Student: The target is a GNAT acetyltransferase domain-containing protein from Bacteroidota.

Target sequence: MSLTIQQVPLEIIWQVRQEVMYPEHTIEQVKLEDDALGRHLGLFAAGELRSVISLFQQGDSLQFRKFATLLPHQGKGFGKHLLQEVFAQAKADGLATIWCNARTAAAPLYQQFGMVPIGETWQQHGHQFVKMQVTL

Starting minibinder: NEIEKKLKKVFERFEEIGIRLIEKYIKEGMSKEESEEIIEDFISTFFRKIRAVLLGEEDDDYDV

The two are predicted to dock like this:
């Protein structure tokens, strides 16, 4: 099966965020204030979109946000593959750190990539969060 | 006090993003249509964040 990673138009990114992460929000409510400054990638399998991620670089630091795999395709390793390529490219680009604000329930996945929790946890919208970071 | 701190953070974030958008789109030579969409999204997002702080609502959803 052919896997490719491509930039994805913001309109598609917003639809995926809404459908997968925020089904009760409007398209306007899923937009990030700095989306126009980001790189928005999708993993495609057999020409069909499976997973998306939004990347925001400042200096040598890369934040990823809104990492989501389309509902019918979850649990099949597509998200992990996309994140593997993000990490590989960040290393190739000589970046110093990768970080995210993670739900603690998702922390085991990010720990497989060497990310560690930084600082205190906090509660928001009924979920517990922690900043996770890795030095490359 | 806490609301004032949150508003200050929102304004600082808005200023940072605005400066970066200007730098990027001056360098890239944006079309009129592209500029209008980006500006509208930026303003609507800023308005939504200010509104949430003033109404005492929770901050942005966090990723992952």
């Amino acid at each position: 099966m052919s896997l490719t990673i491509q930039q994805v138009p913001l309109e598609i990114i917003w639809q995926v965020r809404q459908e997968v992460m925020y089904p009760e929000h409007t398209i306007e409510q899923v937009k990030l204030e700095d989306d126009a400054l980001g790189r928005h990638l999708g993993l495609f399998a057999a020409g069909e979109l499976r997973s998306v991620i939004s990347l925001f670089q400042q200096g040598d630091s890369l934040q990823f946000r809104k990492f989501a795999t389309l509902l019918p395709h979850q649990g099949k390793g597509f998200g992990k593959h996309l994140l593997q390529e993000v990490f590989a490219q960040a290393k190739a680009d000589g970046l110093a750190t990768i970080w995210c604000n993670a739900r603690t329930a998702a922390a085991p996945l990010y720990q497989q990539f060497g990310m560690v929790p930084i600082g205190e946890t906090w509660q928001q919208h009924g979920h517990q969060f922690v900043k996770m970071q890795v030095t490359l | 006090n806490e609301i004032e701190k949150k508003l200050k953070k929102v304004f600082e974030r808005f200023e940072e993003i605005g400066i970066r958008l200007i730098e990027k789109y001056i360098k890239e030579g944006m079309s009129k249509e592209e500029s209008e969409e980006i500006i509208e999204d930026f303003i609507s997002t800023f308005f939504r964040k200010i509104r949430a702080v003033l109404l005492g609502e929770e901050d942005d959803d966090y990723d992952v």

Tutor: All the structures and effects we discuss are a structural model's predictions, plausible but untested by experiment.

Student: What do the binder changes R48K and Y62R do?

Tutor: Predicted affinity decreases. In helix 2, R48 hydrogen-bonds to the target backbone at E28 and K31, whereas lysine keeps only the E28 bond. In the binder's tail, Y62 lies against target N101, W122, Q124 and F129. Arginine retains F129 and bonds to target H127, but sits near the target's positive R103. Either change could be responsible.

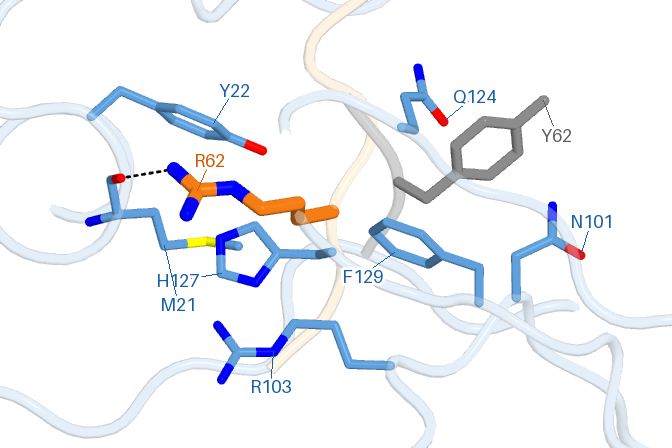
Y62R near target N101, R103, H127 and F129, with the old side chain gray, the new one orange and target residues blue. These views use one predicted model apiece and draw its polar contacts as dashes; a bond that most other predictions lack is treated as absent in the text.

Student: What about I17M with Y62V?

Tutor: Predicted binding is much weaker. I17, in helix 1, originally rests against target E33 and D34. This candidate cannot be placed reliably on the target, so there are no new contacts to interpret.

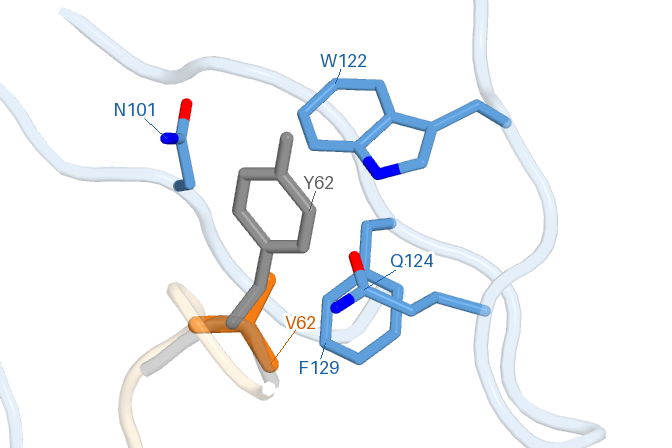
Y62V with target N101, W122, Q124 and F129.

Student: And T45V with E58A?

Tutor: The pair is predicted to be tolerated, without gain, so the starting design remains the incumbent. In helix 2, T45 touches target E33, and valine extends that contact to K31 and L32. In the tail, alanine gives up E58's hydrogen bonds to target H125. A gain and a loss may be cancelling.

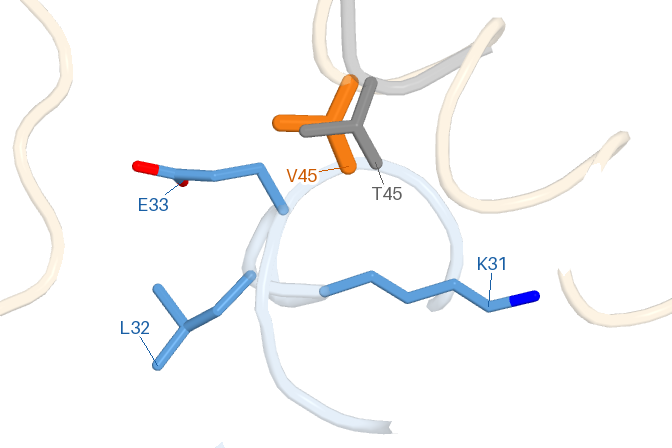
T45V beside target K31, L32 and E33.

Student: How do D41E and D61M fare?

Tutor: They are expected to reduce affinity. Glutamate at 41, in helix 2, preserves the salt bridge to target K31 and reaches W14, while tail position 61 only grazes the target with either side chain. The cost may be indirect, since binder R48 and E58 lose hydrogen bonds to the target backbone.

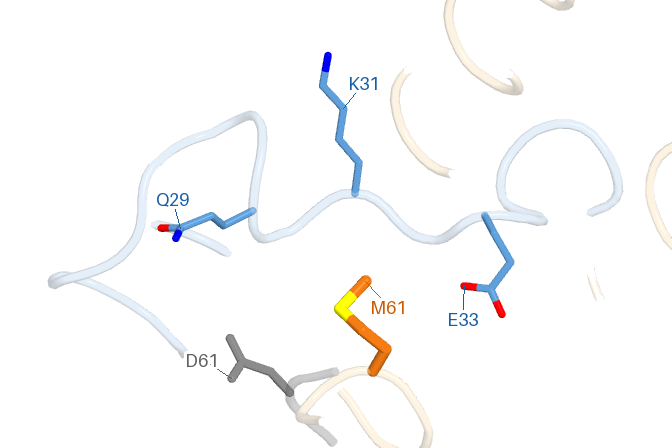
D61M near target Q29, K31 and E33, with the old binder overlaid on the new pose.

Student: What happens with D59T and D60Q?

Tutor: Predicted affinity is essentially unchanged. The tail's backbone hydrogen bonds to target Q124 and H125 pass from position 59 to 60, suggesting that this loop can shift and still hold the same partners.

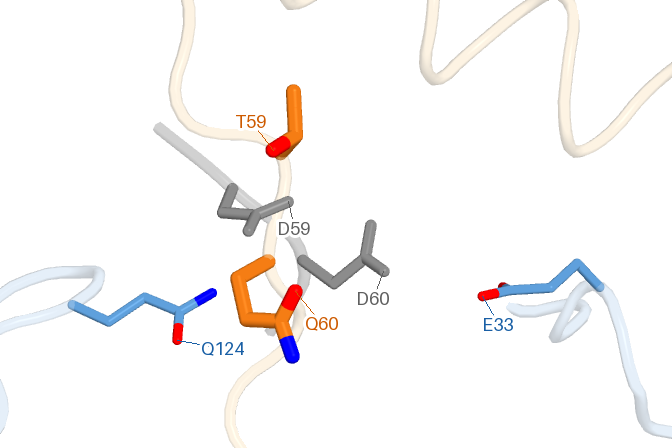
D59T and D60Q with target E33 and Q124.

Student: And I17R alone?

Tutor: It is predicted to be severely damaging. The isoleucine sat against target E33 and D34, and with arginine no dependable complex emerges. Acidic neighbors might seem to invite a positive charge, but a likely reading is that this spot needs a compact, nonpolar side chain.

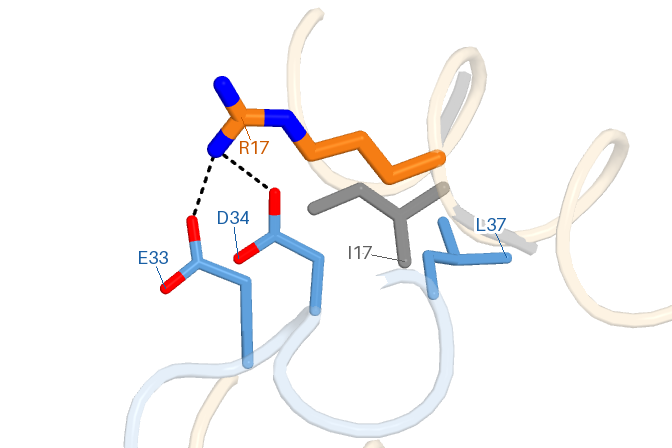
I17R with target E33, D34 and L37.

Student: What about I17H with S44K?

Tutor: Predicted affinity decreases sharply. S44, in helix 2, only skims target E28 in the incumbent, and the candidate's placement is too uncertain to read. Losing I17's fit against the target is the likelier cause, though S44K may contribute.

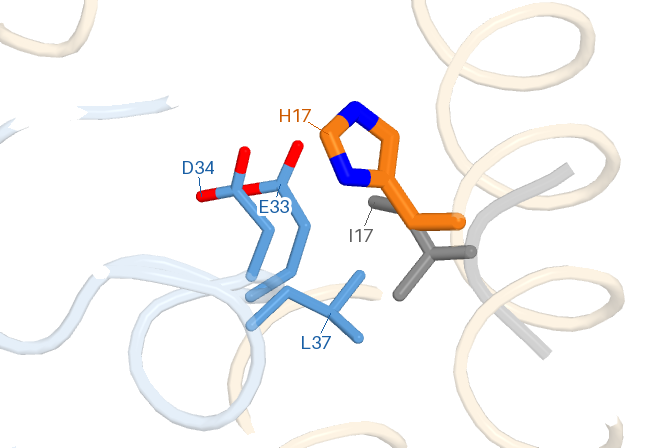
I17H with target E33, D34 and L37.

Student: What do E37K and T45V do together?

Tutor: They are expected to enhance affinity, and this candidate becomes the incumbent. Valine again spans target K31, L32 and E33. Also in helix 2, E37K removes a negative charge near target E11, although the lysine now neighbors the target's positive K31. The gain could reflect relieved repulsion, valine's broader contact with binder E58 still present, or both.

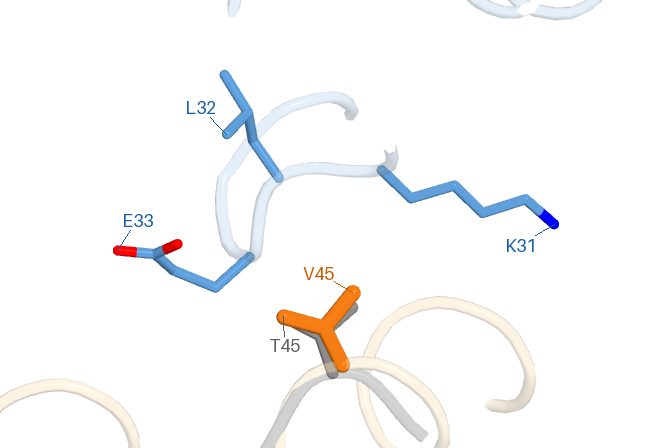
T45V alongside target K31, L32 and E33.

Student: From there, what about K5E and V45N?

Tutor: That is computed to be strongly unfavorable. Position 5, in helix 1, has no lasting target contact either way. Asparagine at 45 keeps target E33 but loses K31 and L32, and binder I17 loses contact with target L37. This points to a nonpolar preference at 45, although V45N is not isolated.

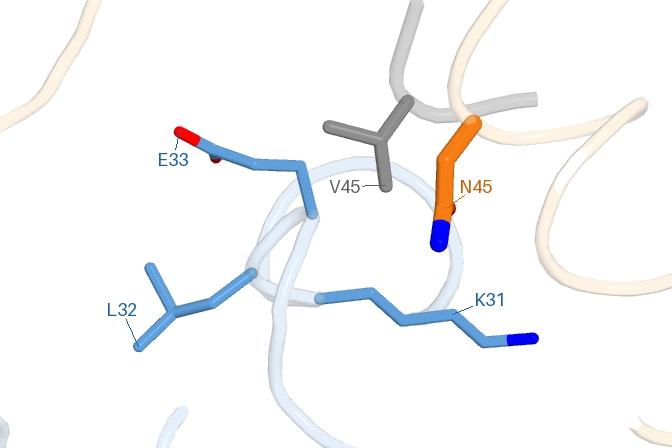
V45N beside target K31, L32 and E33.

Student: How about D60I with Y62N?

Tutor: Predicted binding is stronger, and both changes carry forward. D60 contacted target H125, whereas isoleucine settles against Y22, H25 and V30, a patch that plausibly suits a hydrophobic side chain. Asparagine at 62 keeps only target Q124 from tyrosine's broad footprint, and binder D63 gains a hydrogen bond to target N101. The tyrosine is thus dispensable in this setting.

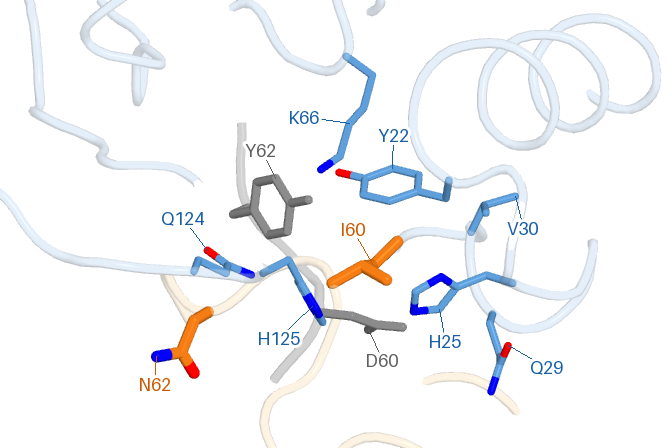
D60I and Y62N with target Y22, H25, V30, Q124 and H125.

Student: And I60Q with D63Q?

Tutor: Predicted affinity decreases. Glutamine at 60 hydrogen-bonds to target H25 but leaves Y22 and V30. At 63, the salt bridge to target R65 and the bond to N101 give way to contacts with K66 and F129. Lost nonpolar contact and lost charge pairing are both plausible causes.

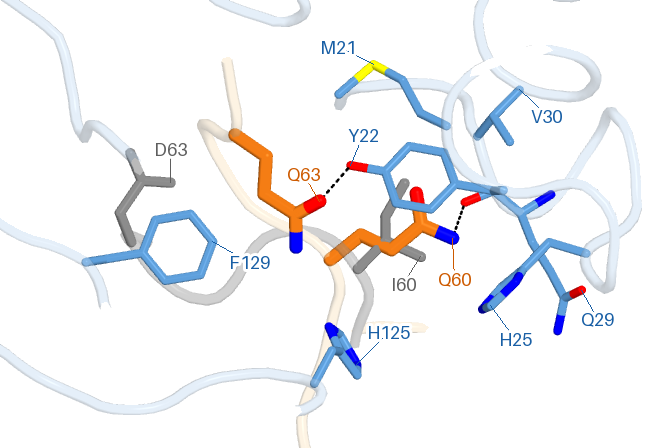
I60Q and D63Q with target Y22, H25, V30 and F129.

Student: What does F14S do?

Tutor: It is predicted to be advantageous, giving a new incumbent. The phenylalanine in helix 1 had no consistent target partner, while serine hydrogen-bonds to target E33. Binder R13 loses its salt bridge to that glutamate but also escapes the target's positive R65, and binder E58 and D61 gain bonds to the target backbone. The benefit may come from this whole rearrangement.

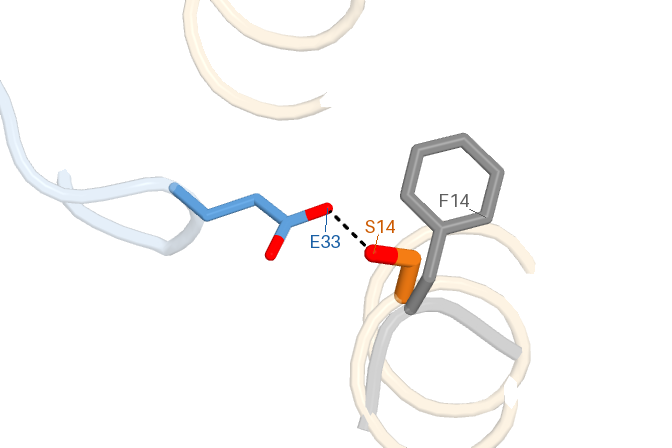
F14S beside target E33.

Student: What about F46E and E58H?

Tutor: Together they are computed to be unfavorable. F46, in helix 2, hardly meets target E33, and glutamate there puts like charges together. Binder S14 also loses its bond to E33. Histidine at 58 still bonds to target H125 and adds H25, so repulsion at 46 seems the likelier culprit.

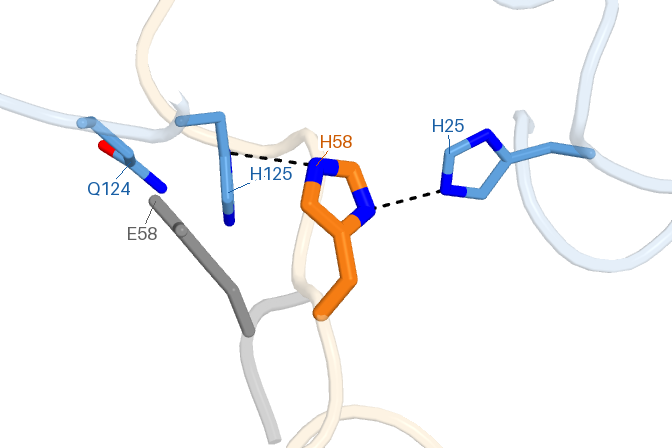
E58H with target H25, Q124 and H125.

Student: And K24T?

Tutor: It is predicted to be tolerated, but the incumbent stays. The lysine in helix 1 leans on target L37, which threonine scarcely reaches, so that particular contact appears to matter little.

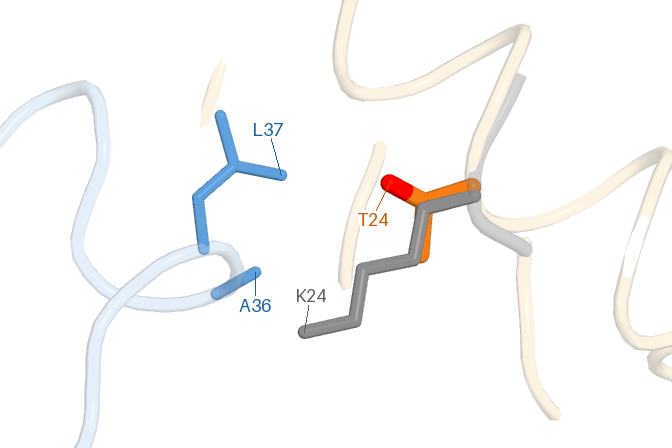
K24T near target A36 and L37.

Student: How do D41L and R48H fare?

Tutor: They are expected to reduce affinity greatly. D41's salt bridge to target K31 disappears, as do R48's hydrogen bonds to the target backbone at E28, Q29 and K31. The binder docks differently, with leucine against target P9, I12 and F44, and histidine against L70 and L71. The original polar contacts probably help set its orientation.

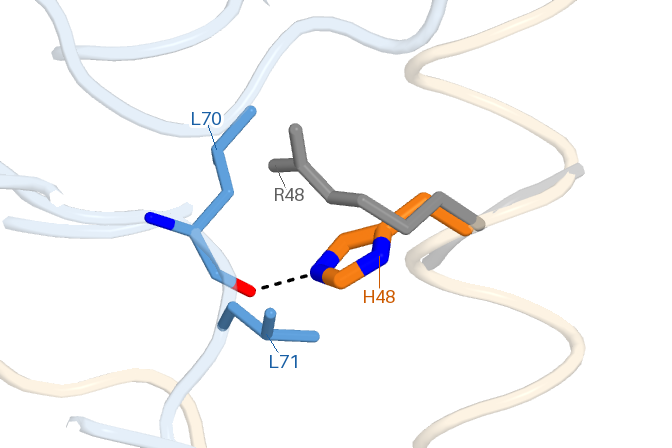
R48H with target L70 and L71, with the old binder overlaid on the new pose.

Student: What about I3T?

Tutor: Predicted binding stays about level, and the change is not kept. Neither side chain engages the target steadily from this early position in helix 1.

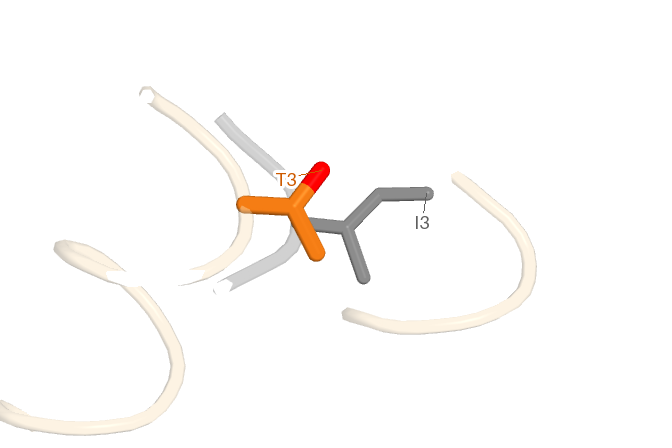
I3T, with no target residue near enough to draw.

Student: And S14K with R20Q?

Tutor: Predicted binding is far weaker. Lysine at 14 loses serine's hydrogen bond to target E33 and finds no stable partner, while position 20, in helix 1, keeps touching target L37. Binder K49 and D61 also lose bonds to E33, though R13 regains its salt bridge. Disruption around that glutamate is a reasonable explanation, but R20Q cannot be excluded.

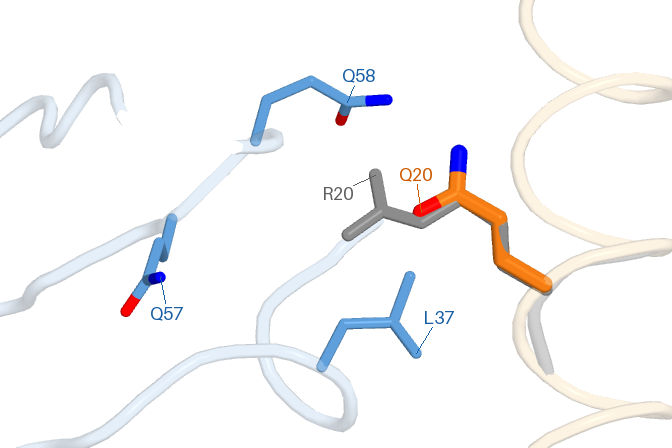
R20Q near target L37, Q57 and Q58.

Student: What do E23Q and N62D do?

Tutor: They are computed to be roughly neutral, so the incumbent stands. Position 23, in helix 1, has no regular target partner, and 62 remains marginal, near target Q124. Binder I60 and V64 pick up contacts without evident benefit.

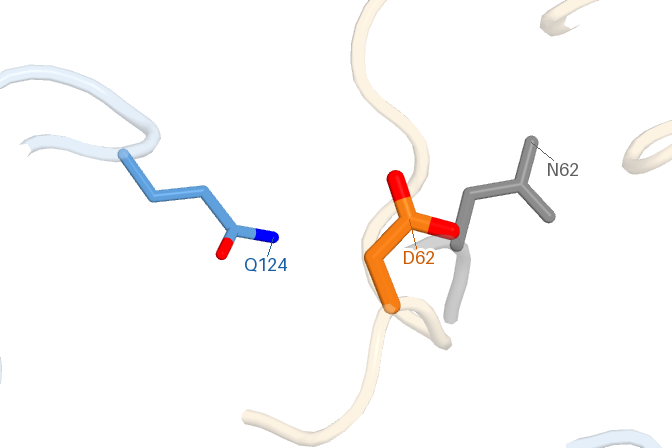
N62D near target Q124.

Student: Which design is best overall?

Tutor: The one carrying F14S, E37K, T45V, D60I and Y62N. Its predicted binding is much stronger than the starting design's, and its interface is modelled with confidence.

Final sequence: NEIEKKLKKVFERSEEIGIRLIEKYIKEGMSKEESEKIIEDFISVFFRKIRAVLLGEEDIDNDV

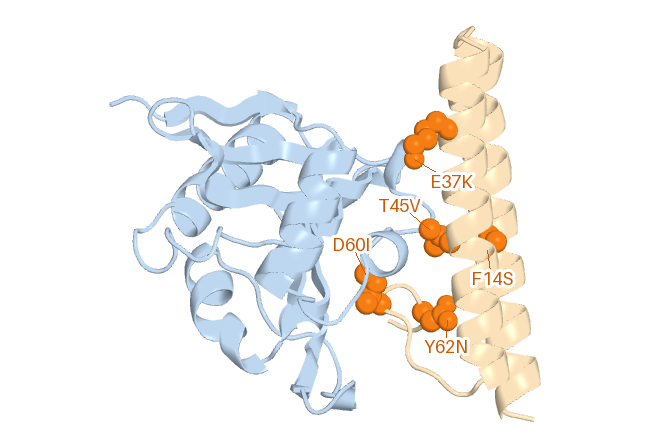
The whole final complex, with the target pale blue, the binder pale orange and side chains that differ from the start as orange spheres.

Student: So what does this target want from a binder?

Tutor: The predictions favor compact nonpolar side chains against the target's K31 to D34 stretch, namely isoleucine at binder position 17 and valine at 45. Around them they favor polar partners: serine at 14 and lysine at 49 for target E33, aspartate at 41 for target K31, and arginine at 48 for the nearby backbone. In the tail, they favor a hydrophobic residue at 60 against target Y22 and V30. Several of these preferences are inferred from paired changes or from contacts alone.

Binder positions 3, 23 and 24 appear permissive, as does 62 between asparagine and aspartate. The predictions argue against replacing I17 with longer or bulkier residues, putting asparagine at 45, adding an acid at 46 beside target E33, or giving up the polar contacts at 14, 41 and 48.